How can a binder cover a patch of oily side chains while also satisfying the charged groups around it? That was the problem posed by a largely helical site on an HPt domain-containing protein, and the binder in question was a nanobody. All structures and outcomes here were computed, and none was confirmed by experiment.

The target sequence: MSKEETKIDVLLTTLWDRNLPLLRERLDTLDRAAAAAASGGHLPETLRSDALGIAHKLSGSLGMFGRHRGTEIAREMEAILRDMAPTDLPRLAVLAAELRSAVFPEG

The starting nanobody: EVQLVESGGGLVQPGGSLRLSCAASGFDFEYYPMSWVRQAPGKGLEWVATIVLDGSLSDYVDSVQGRFTISRDNAKKSLYLQMNSLRAEDTAVYYCARLKYNIGTRRVDMDKRGQGTLVTVSS

Predicted starting complex, target first:
Amino acid sequence: MSKEETKIDVLLTTLWDRNLPLLRERLDTLDRAAAAAASGGHLPETLRSDALGIAHKLSGSLGMFGRHRGTEIAREMEAILRDMAPTDLPRLAVLAAELRSAVFPEG
Amino acid sequence: EVQLVESGGGLVQPGGSLRLSCAASGFDFEYYPMSWVRQAPGKGLEWVATIVLDGSLSDYVDSVQGRFTISRDNAKKSLYLQMNSLRAEDTAVYYCARLKYNIGTRRVDMDKRGQGTLVTVSS
């Protein structure tokens, strides 16, 4: 490993570690939205809007990390949160769990 | 289609300055860290500088530190390299590169590179 490759790896690892608390908070918000949607379909509009925005941002940003599955999951969650079809709402919880696993394969 | 197009190279005397530009298209530029890399005649590819996606962090190879400045304008989908106090050893083809970061291995991959712009530093 060259000295230059190590510097780039360290820089981007630093960026990842610095932004990790925000990423966890975003994933927690998606989990809250999925739980609310599962409990009889009363997902508050502010929570739906926040979750939709999060899903959109993650679908754009996870490609940088080579997380193709995460990008696909985030796009599907975005579509469900936009359309709110009752038959799709239970799927949000499955997708939120898969997204967290795709981002953090160690858990 | 992902494209990176470099410009601004040319012939300059030692101690001179050049500003390189890279126009990006076909992807969401604002979500990717970017680098300048260079290849001197008869040599391998050398990393020059990297800037994170929002511009808040950057770093440079030791030989250009203090002389070169990497910057980006996400609204214009453009990456820049301001090169001051140029030396003969800076002579190279300069490439704009898009980076990806593998979280699991904590390694960076250069997944797209432009065709380059030639910088010649000679008296």

Residues are numbered sequentially along each chain, without an antibody numbering scheme.

## Variant 1: Leu53→Tyr and Lys100→Ile

These swaps fell in the nanobody's CDR2 and CDR3 loops. The starting design had no reliable placement on the target, so the old contacts were unknown. Computed binding stayed about level, the placement remained uncertain, and the start was kept.

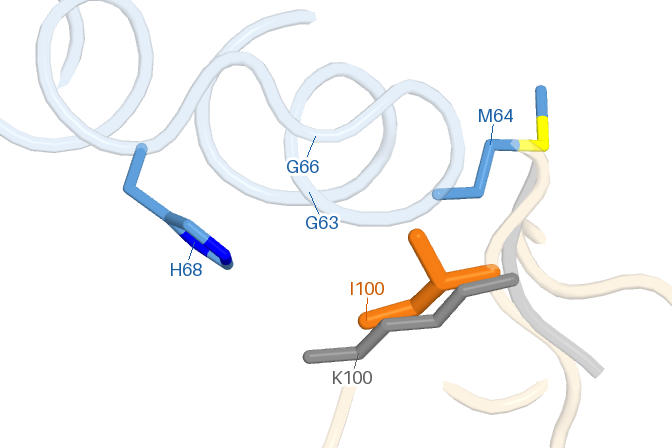
Lys100→Ile near target Gly63, Met64, Gly66 and His68, with the old side chain gray, the new one orange and target residues blue. Dashes in these pictures mark polar contacts in a single prediction; the discussion ignores those that don't recur across predictions.

## Variant 2: Tyr31→Thr

In CDR1, an aromatic ring with unknown contacts gave way to a small polar side chain. The result was a predicted loss. Neither design could be placed with confidence, so the structures offered no explanation.

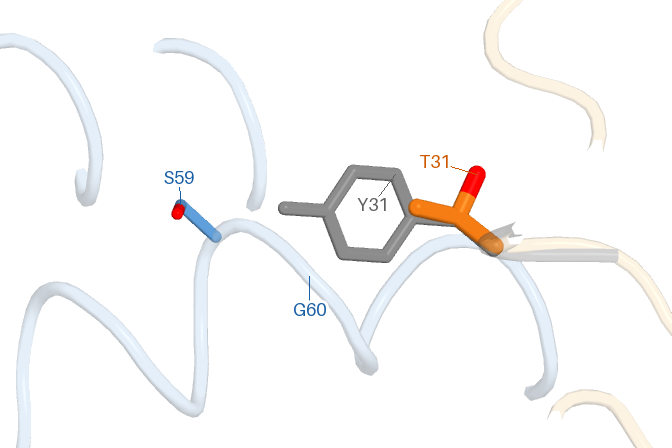
Tyr31→Thr near target Ser59 and Gly60, with the old binder laid onto the new pose.

## Variant 3: Pro33→Ala and Gly104→Ser

A rigid CDR1 proline and a flexible CDR3 glycine, neither with known partners, were replaced together. The modelled interface improved greatly, making this the best design so far.

The nanobody now had a well-defined position, with Ala33 against target Leu12 and Ser104 hydrogen-bonded to target Arg67. Removing proline may have let CDR1 settle, and serine's hydroxyl may have anchored CDR3, but neither swap was tested alone.

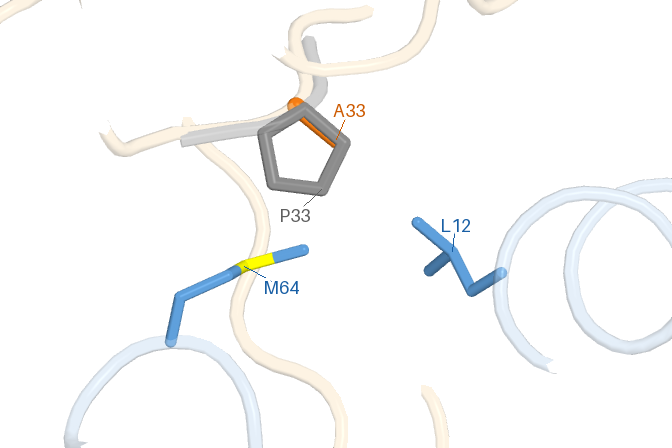
Pro33→Ala beside target Leu12 and Met64.

## Variant 4: Tyr101→Phe and Ser104→Met

In CDR3, Tyr101 hydrogen-bonded to target Asp9 and Thr13 and lay against Leu12 and Phe65, while Ser104 bonded to target Arg67. With both swapped, computed binding went down.

Phe101 kept the nonpolar contacts and Met104 reached target Pro105 and Glu106, but those hydrogen bonds were gone. Losing one or both hydroxyls was the likely cost.

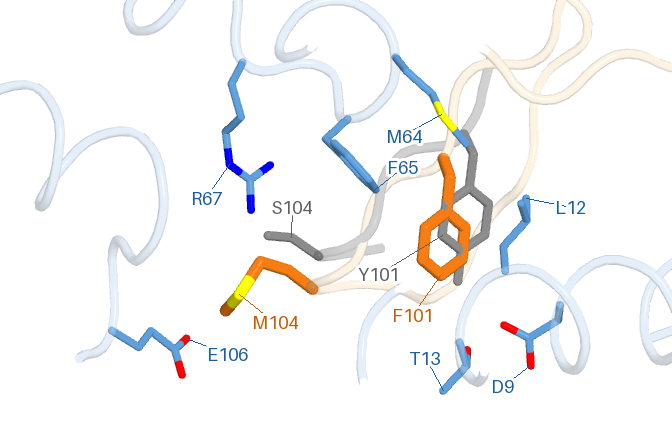
Tyr101→Phe and Ser104→Met with target Asp9, Leu12, Thr13, Phe65, Arg67 and Glu106.

## Variant 5: Val52→Gln

Val52 in CDR2 rested against target Leu11 and Leu15. With glutamine there, the modelled interaction got much weaker, and the nanobody could no longer be placed reliably. A longer, polar side chain probably fitted poorly among leucines, which offer its amide no partner.

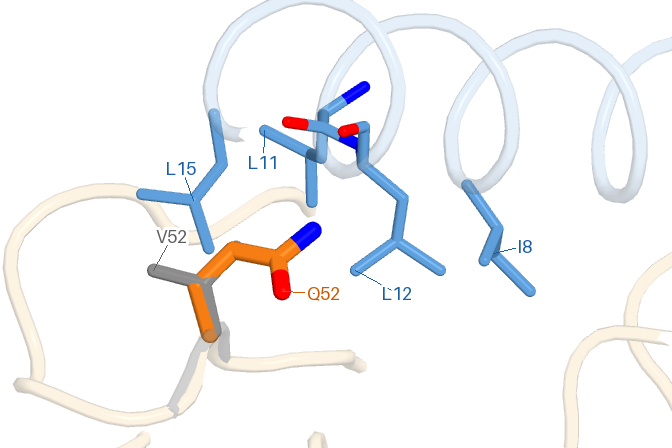
Val52→Gln laid onto the earlier design's pose, among target Ile8, Leu11, Leu12 and Leu15.

## Variant 6: Asp59→Ile

Asp59 in CDR2 formed a salt bridge with target Lys7 and also touched Leu11. The swap brought a predicted loss. Isoleucine touched both residues and added target Ile8, but that packing apparently did not make up for removing a polar group beside the lysine.

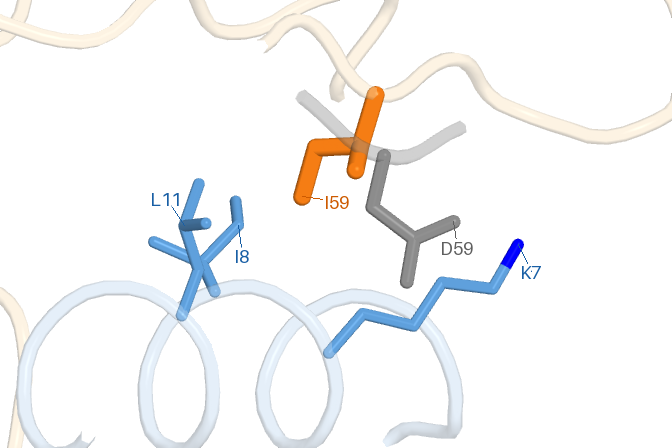
Asp59→Ile beside target Lys7, Ile8 and Leu11.

## Variant 7: Val52→Gly and Tyr101→His

This pair removed the valine lying on target Leu11 and Leu15 and changed the ring bonded to target Asp9 and Thr13. Computed binding was essentially unchanged, and neither swap was carried forward.

Gly52 only grazed the leucines, and binder Thr50 and Leu53 lost their contacts with them. His101 still hydrogen-bonded to target Asp9 and touched Leu12. Both swaps may have been tolerated, or one may have offset the other.

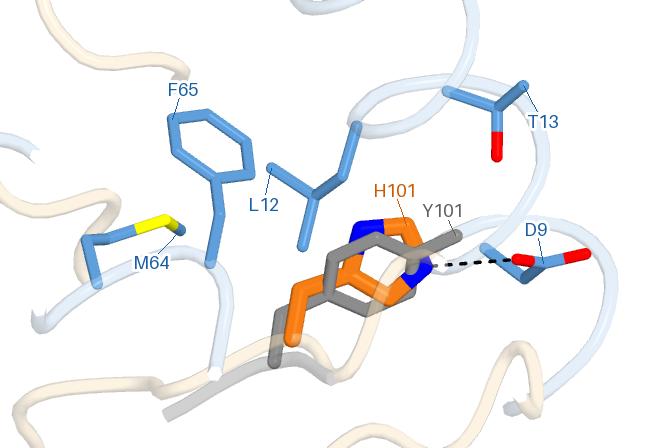
Tyr101→His with target Asp9, Leu12, Thr13, Met64 and Phe65.

## Variant 8: Tyr31→Thr and Ser56→Phe

Tyr31 lay over target Gly60 and Ser61, and Ser56 in CDR2 hydrogen-bonded to target Arg18. The modelled interface deteriorated sharply, leaving no trustworthy placement. Threonine covers less surface than tyrosine and phenylalanine lacks serine's hydroxyl, so either could have contributed.

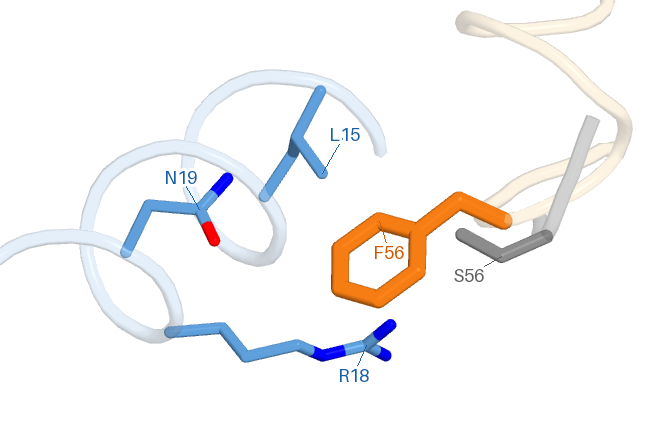
Ser56→Phe laid onto the earlier design's pose, near target Leu15, Arg18 and Asn19.

## Variant 9: Val52→Tyr

Here the valine against target Leu11 and Leu15 became a large aromatic residue. Computed binding went down.

Tyr52 kept only Leu15. Binder Leu53 lost target Leu15 and Met64, and binder Asp59 lost its packing against Lys7, although binder Tyr31 gained a hydrogen bond to target His56. The ring's bulk probably displaced its neighbours.

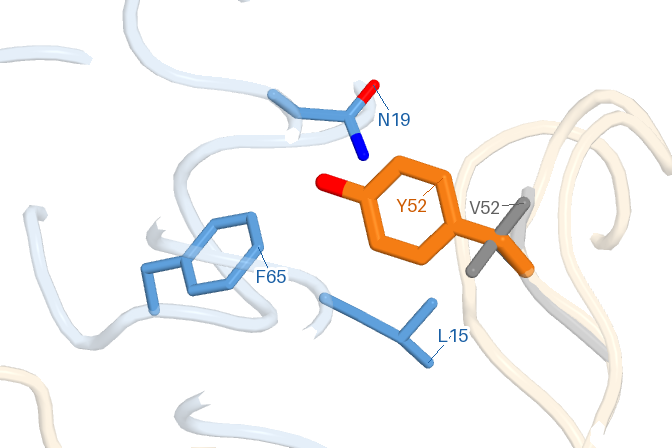
Val52→Tyr near target Leu15, Asn19 and Phe65, with the old binder laid onto the new pose.

## Variant 10: Thr50→Pro and Leu57→Tyr

Both CDR2 residues touched target Leu11, with Thr50 also reaching Ile8 and Leu57 reaching Thr14. A large predicted loss followed, and the new contacts could not be assigned. Proline may have distorted the backbone, or tyrosine may have crowded the target helix.

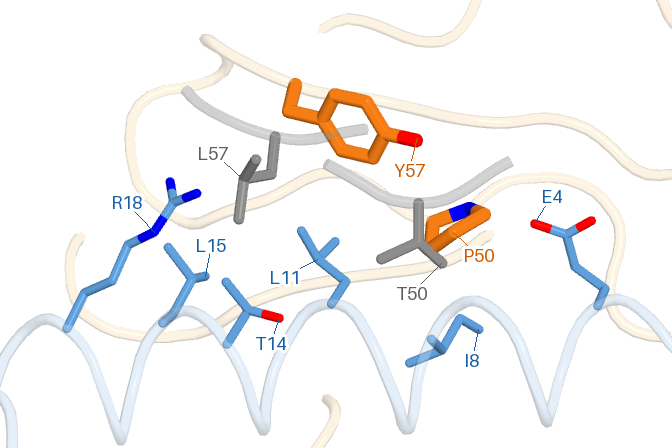
Thr50→Pro and Leu57→Tyr with target Glu4, Ile8, Leu11, Thr14, Leu15 and Arg18.

## Variant 11: Asp59→Met and Tyr101→Ile

Asp59 paired with target Lys7, and Tyr101 bonded to target Asp9 and Thr13. With both made nonpolar, the modelled interaction got far weaker and the placement became uncertain. Removing polar partners from two parts of the interface at once was a plausible cause.

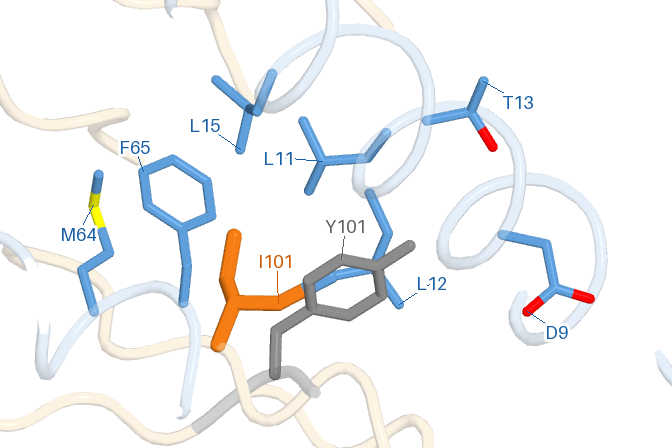
Tyr101→Ile among target Asp9, Leu12, Thr13, Met64 and Phe65.

## Variant 12: Asp59→Thr

The aspartate touching target Lys7 and Leu11 next became threonine. Computed binding went up, and this became the best design so far.

Thr59 touched both residues without the salt bridge, and binder Val108 gained contact with target Asp9. The charge was therefore dispensable. Threonine's small size, methyl and hydroxyl may have suited this border between lysine and leucine better than the purely oily isoleucine did.

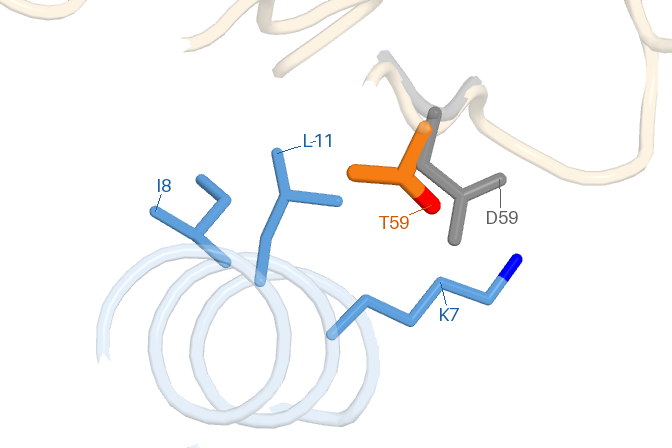
Asp59→Thr beside target Lys7, Ile8 and Leu11.

## Variant 13: Tyr32→Arg and Leu99→Ile

Tyr32 in CDR1 only brushed target Met64, and Leu99 in CDR3 scarcely reached target Ile8 and Met64. The pair gave a predicted gain and became the best design so far.

Arg32 remained marginal, while Ile99 now sat against Met64. Binder Arg106 and Val108 added contacts with target Thr13 and Glu5, respectively. Isoleucine's branching may have fitted the methionine better, though the credit could not be divided between the swaps.

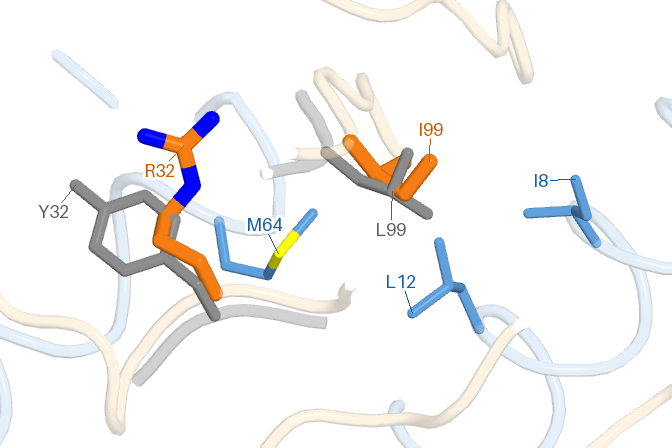
Tyr32→Arg and Leu99→Ile with target Ile8, Leu12 and Met64.

## Variant 14: Tyr101→Lys

Tyr101 at this stage hydrogen-bonded to target Asp9, lay on Leu12 and Phe65, and made a backbone bond with Gly66. With lysine, computed binding fell steeply.

Lys101 formed a salt bridge with Asp9 but left Leu12 and Phe65. Binder Ile103 lost its backbone bond to target Phe65, and Ser104 its bond to target Arg67. The ring probably helped seat the whole loop, which a charge pair could not do.

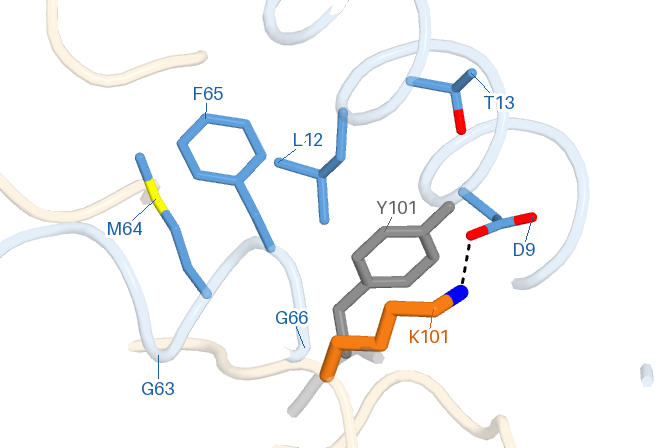
Tyr101→Lys with target Asp9, Leu12, Phe65 and Gly66.

## Variant 15: Tyr101→His and Asn102→Asp

The same tyrosine, spanning target Asp9, Leu12 and Phe65, was swapped along with Asn102, which skimmed target Phe65, Gly66 and Arg67. The modelled interface deteriorated greatly.

His101 kept Asp9 and Leu12 but lost Phe65, and Asp102 stayed peripheral. Binder Ser56 also lost its bond to target Arg18. Histidine had appeared in a neutral pair earlier, so the cost may have depended on Asp102 or on other differences between the designs.

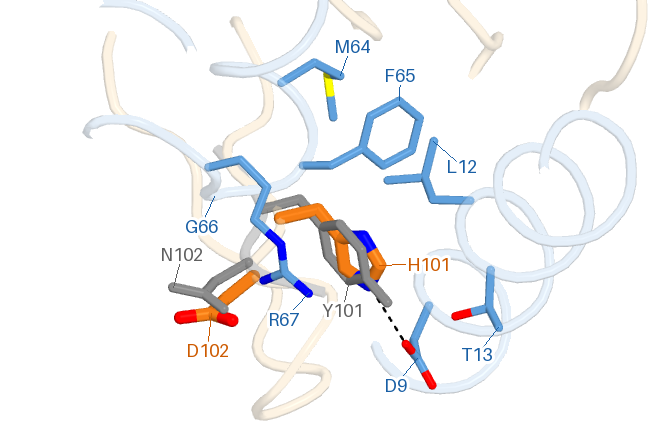
Tyr101→His and Asn102→Asp with target Asp9, Leu12, Phe65, Gly66 and Arg67.

## Variant 16: Arg32→Tyr and Asn102→Asp

Both old residues made only glancing contact, Arg32 with target Met64 and Asn102 with target Phe65 through Arg67. The modelled interaction got weaker.

The replacements also made little contact, while binder Val61 and Val108 lost target Glu4 and Glu5, and other contacts formed elsewhere. These shifts did not clearly explain the result.

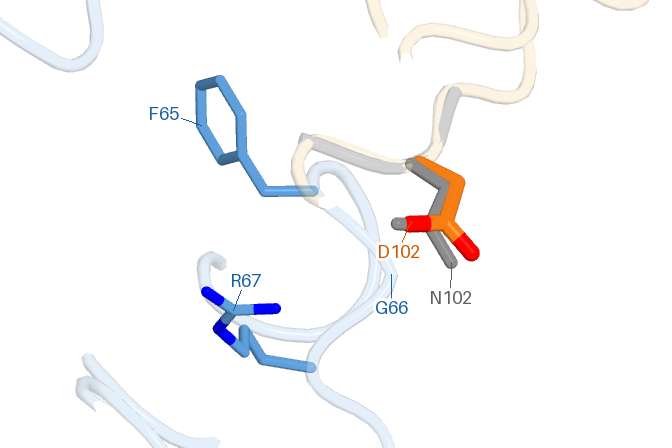
Asn102→Asp beside target Phe65, Gly66 and Arg67.

## Variant 17: Leu57→Met and Asn102→His

Leu57 lay across target Leu11, Thr14 and Leu15, while Asn102 sat at the fringe near target Arg67. Swapping both produced a large predicted loss.

Met57 kept those contacts and added target Arg18, and His102 remained marginal. However, binder Ser104 lost its bond to target Arg67, and binder Ala33 and Arg106 lost target Met64 and Thr13. A shift in CDR3 was possible, but neither swap was isolated.

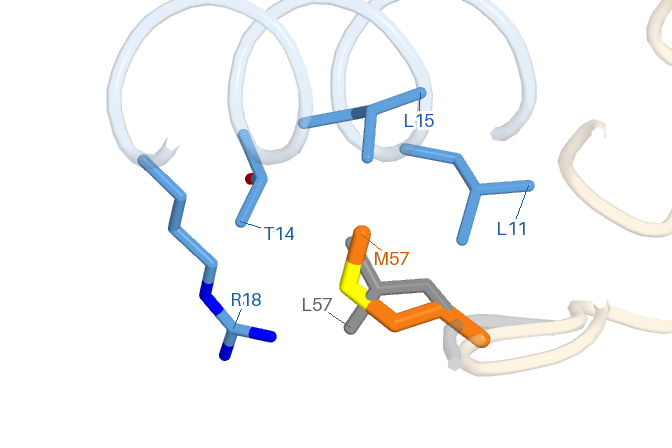
Leu57→Met with target Leu11, Thr14, Leu15 and Arg18.

## Variant 18: Leu57→Glu and Ile99→Val

Leu57 covered target Leu11, Thr14 and Leu15, and Ile99 leaned on target Met64. After these swaps, computed binding went down sharply.

Glu57 traded its packing for a salt bridge with target Arg18, and the shorter Val99 hardly reached Met64. The new charge pair apparently could not replace the lost nonpolar contact.

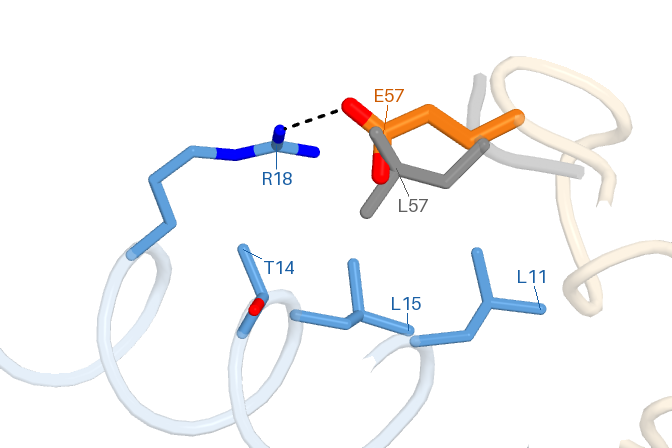
Leu57→Glu with target Leu11, Thr14, Leu15 and Arg18.

## The design and its target

The best design overall was variant 13, which carried Tyr32→Arg, Pro33→Ala, Asp59→Thr, Leu99→Ile and Gly104→Ser. Its interface was modelled with confidence, and its predicted binding was far stronger than that of the start.

Its sequence: EVQLVESGGGLVQPGGSLRLSCAASGFDFEYRAMSWVRQAPGKGLEWVATIVLDGSLSTYVDSVQGRFTISRDNAKKSLYLQMNSLRAEDTAVYYCARIKYNISTRRVDMDKRGQGTLVTVSS

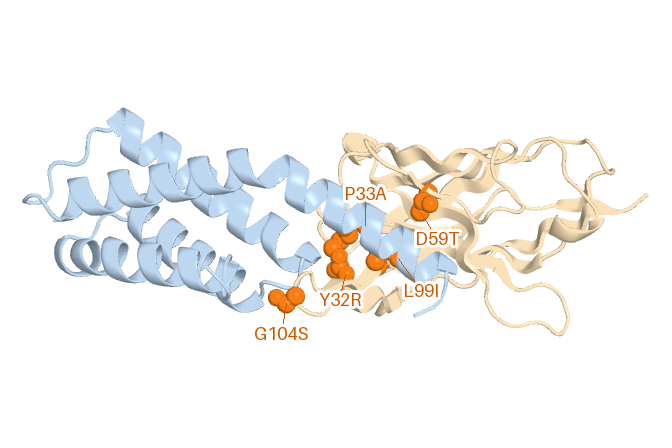
The whole final complex, with the target pale blue, the binder pale orange and side chains that differ from the start as orange spheres.

The predictions favored compact nonpolar side chains over the target's oily centre: binder Val52, Leu53 and Leu57 on the patch formed by target Leu11 and Leu15, and binder Ala33 and Ile99 on target Met64. In CDR3 they favored Tyr101, which combined packing on target Leu12 and Phe65 with a hydrogen bond to Asp9. Beside it, binder Ile103 lay against target Trp16 and Phe65.

At the rim, the predictions favored small hydroxyl-bearing residues, with binder Ser56, Thr59 and Ser104 facing target Arg18, Lys7 and Arg67, respectively. Binder Tyr31 covered target Gly60 and Ser61. Binder Asp54, Asp62 and Arg106 supplied salt bridges, though these positions were never varied.

They disfavored side chains larger than valine at binder position 52, purely oily ones at 59, and salt bridges gained at the expense of packing at 57 or 101. Every variant that replaced binder Asn102 also brought a predicted loss, although always alongside another swap.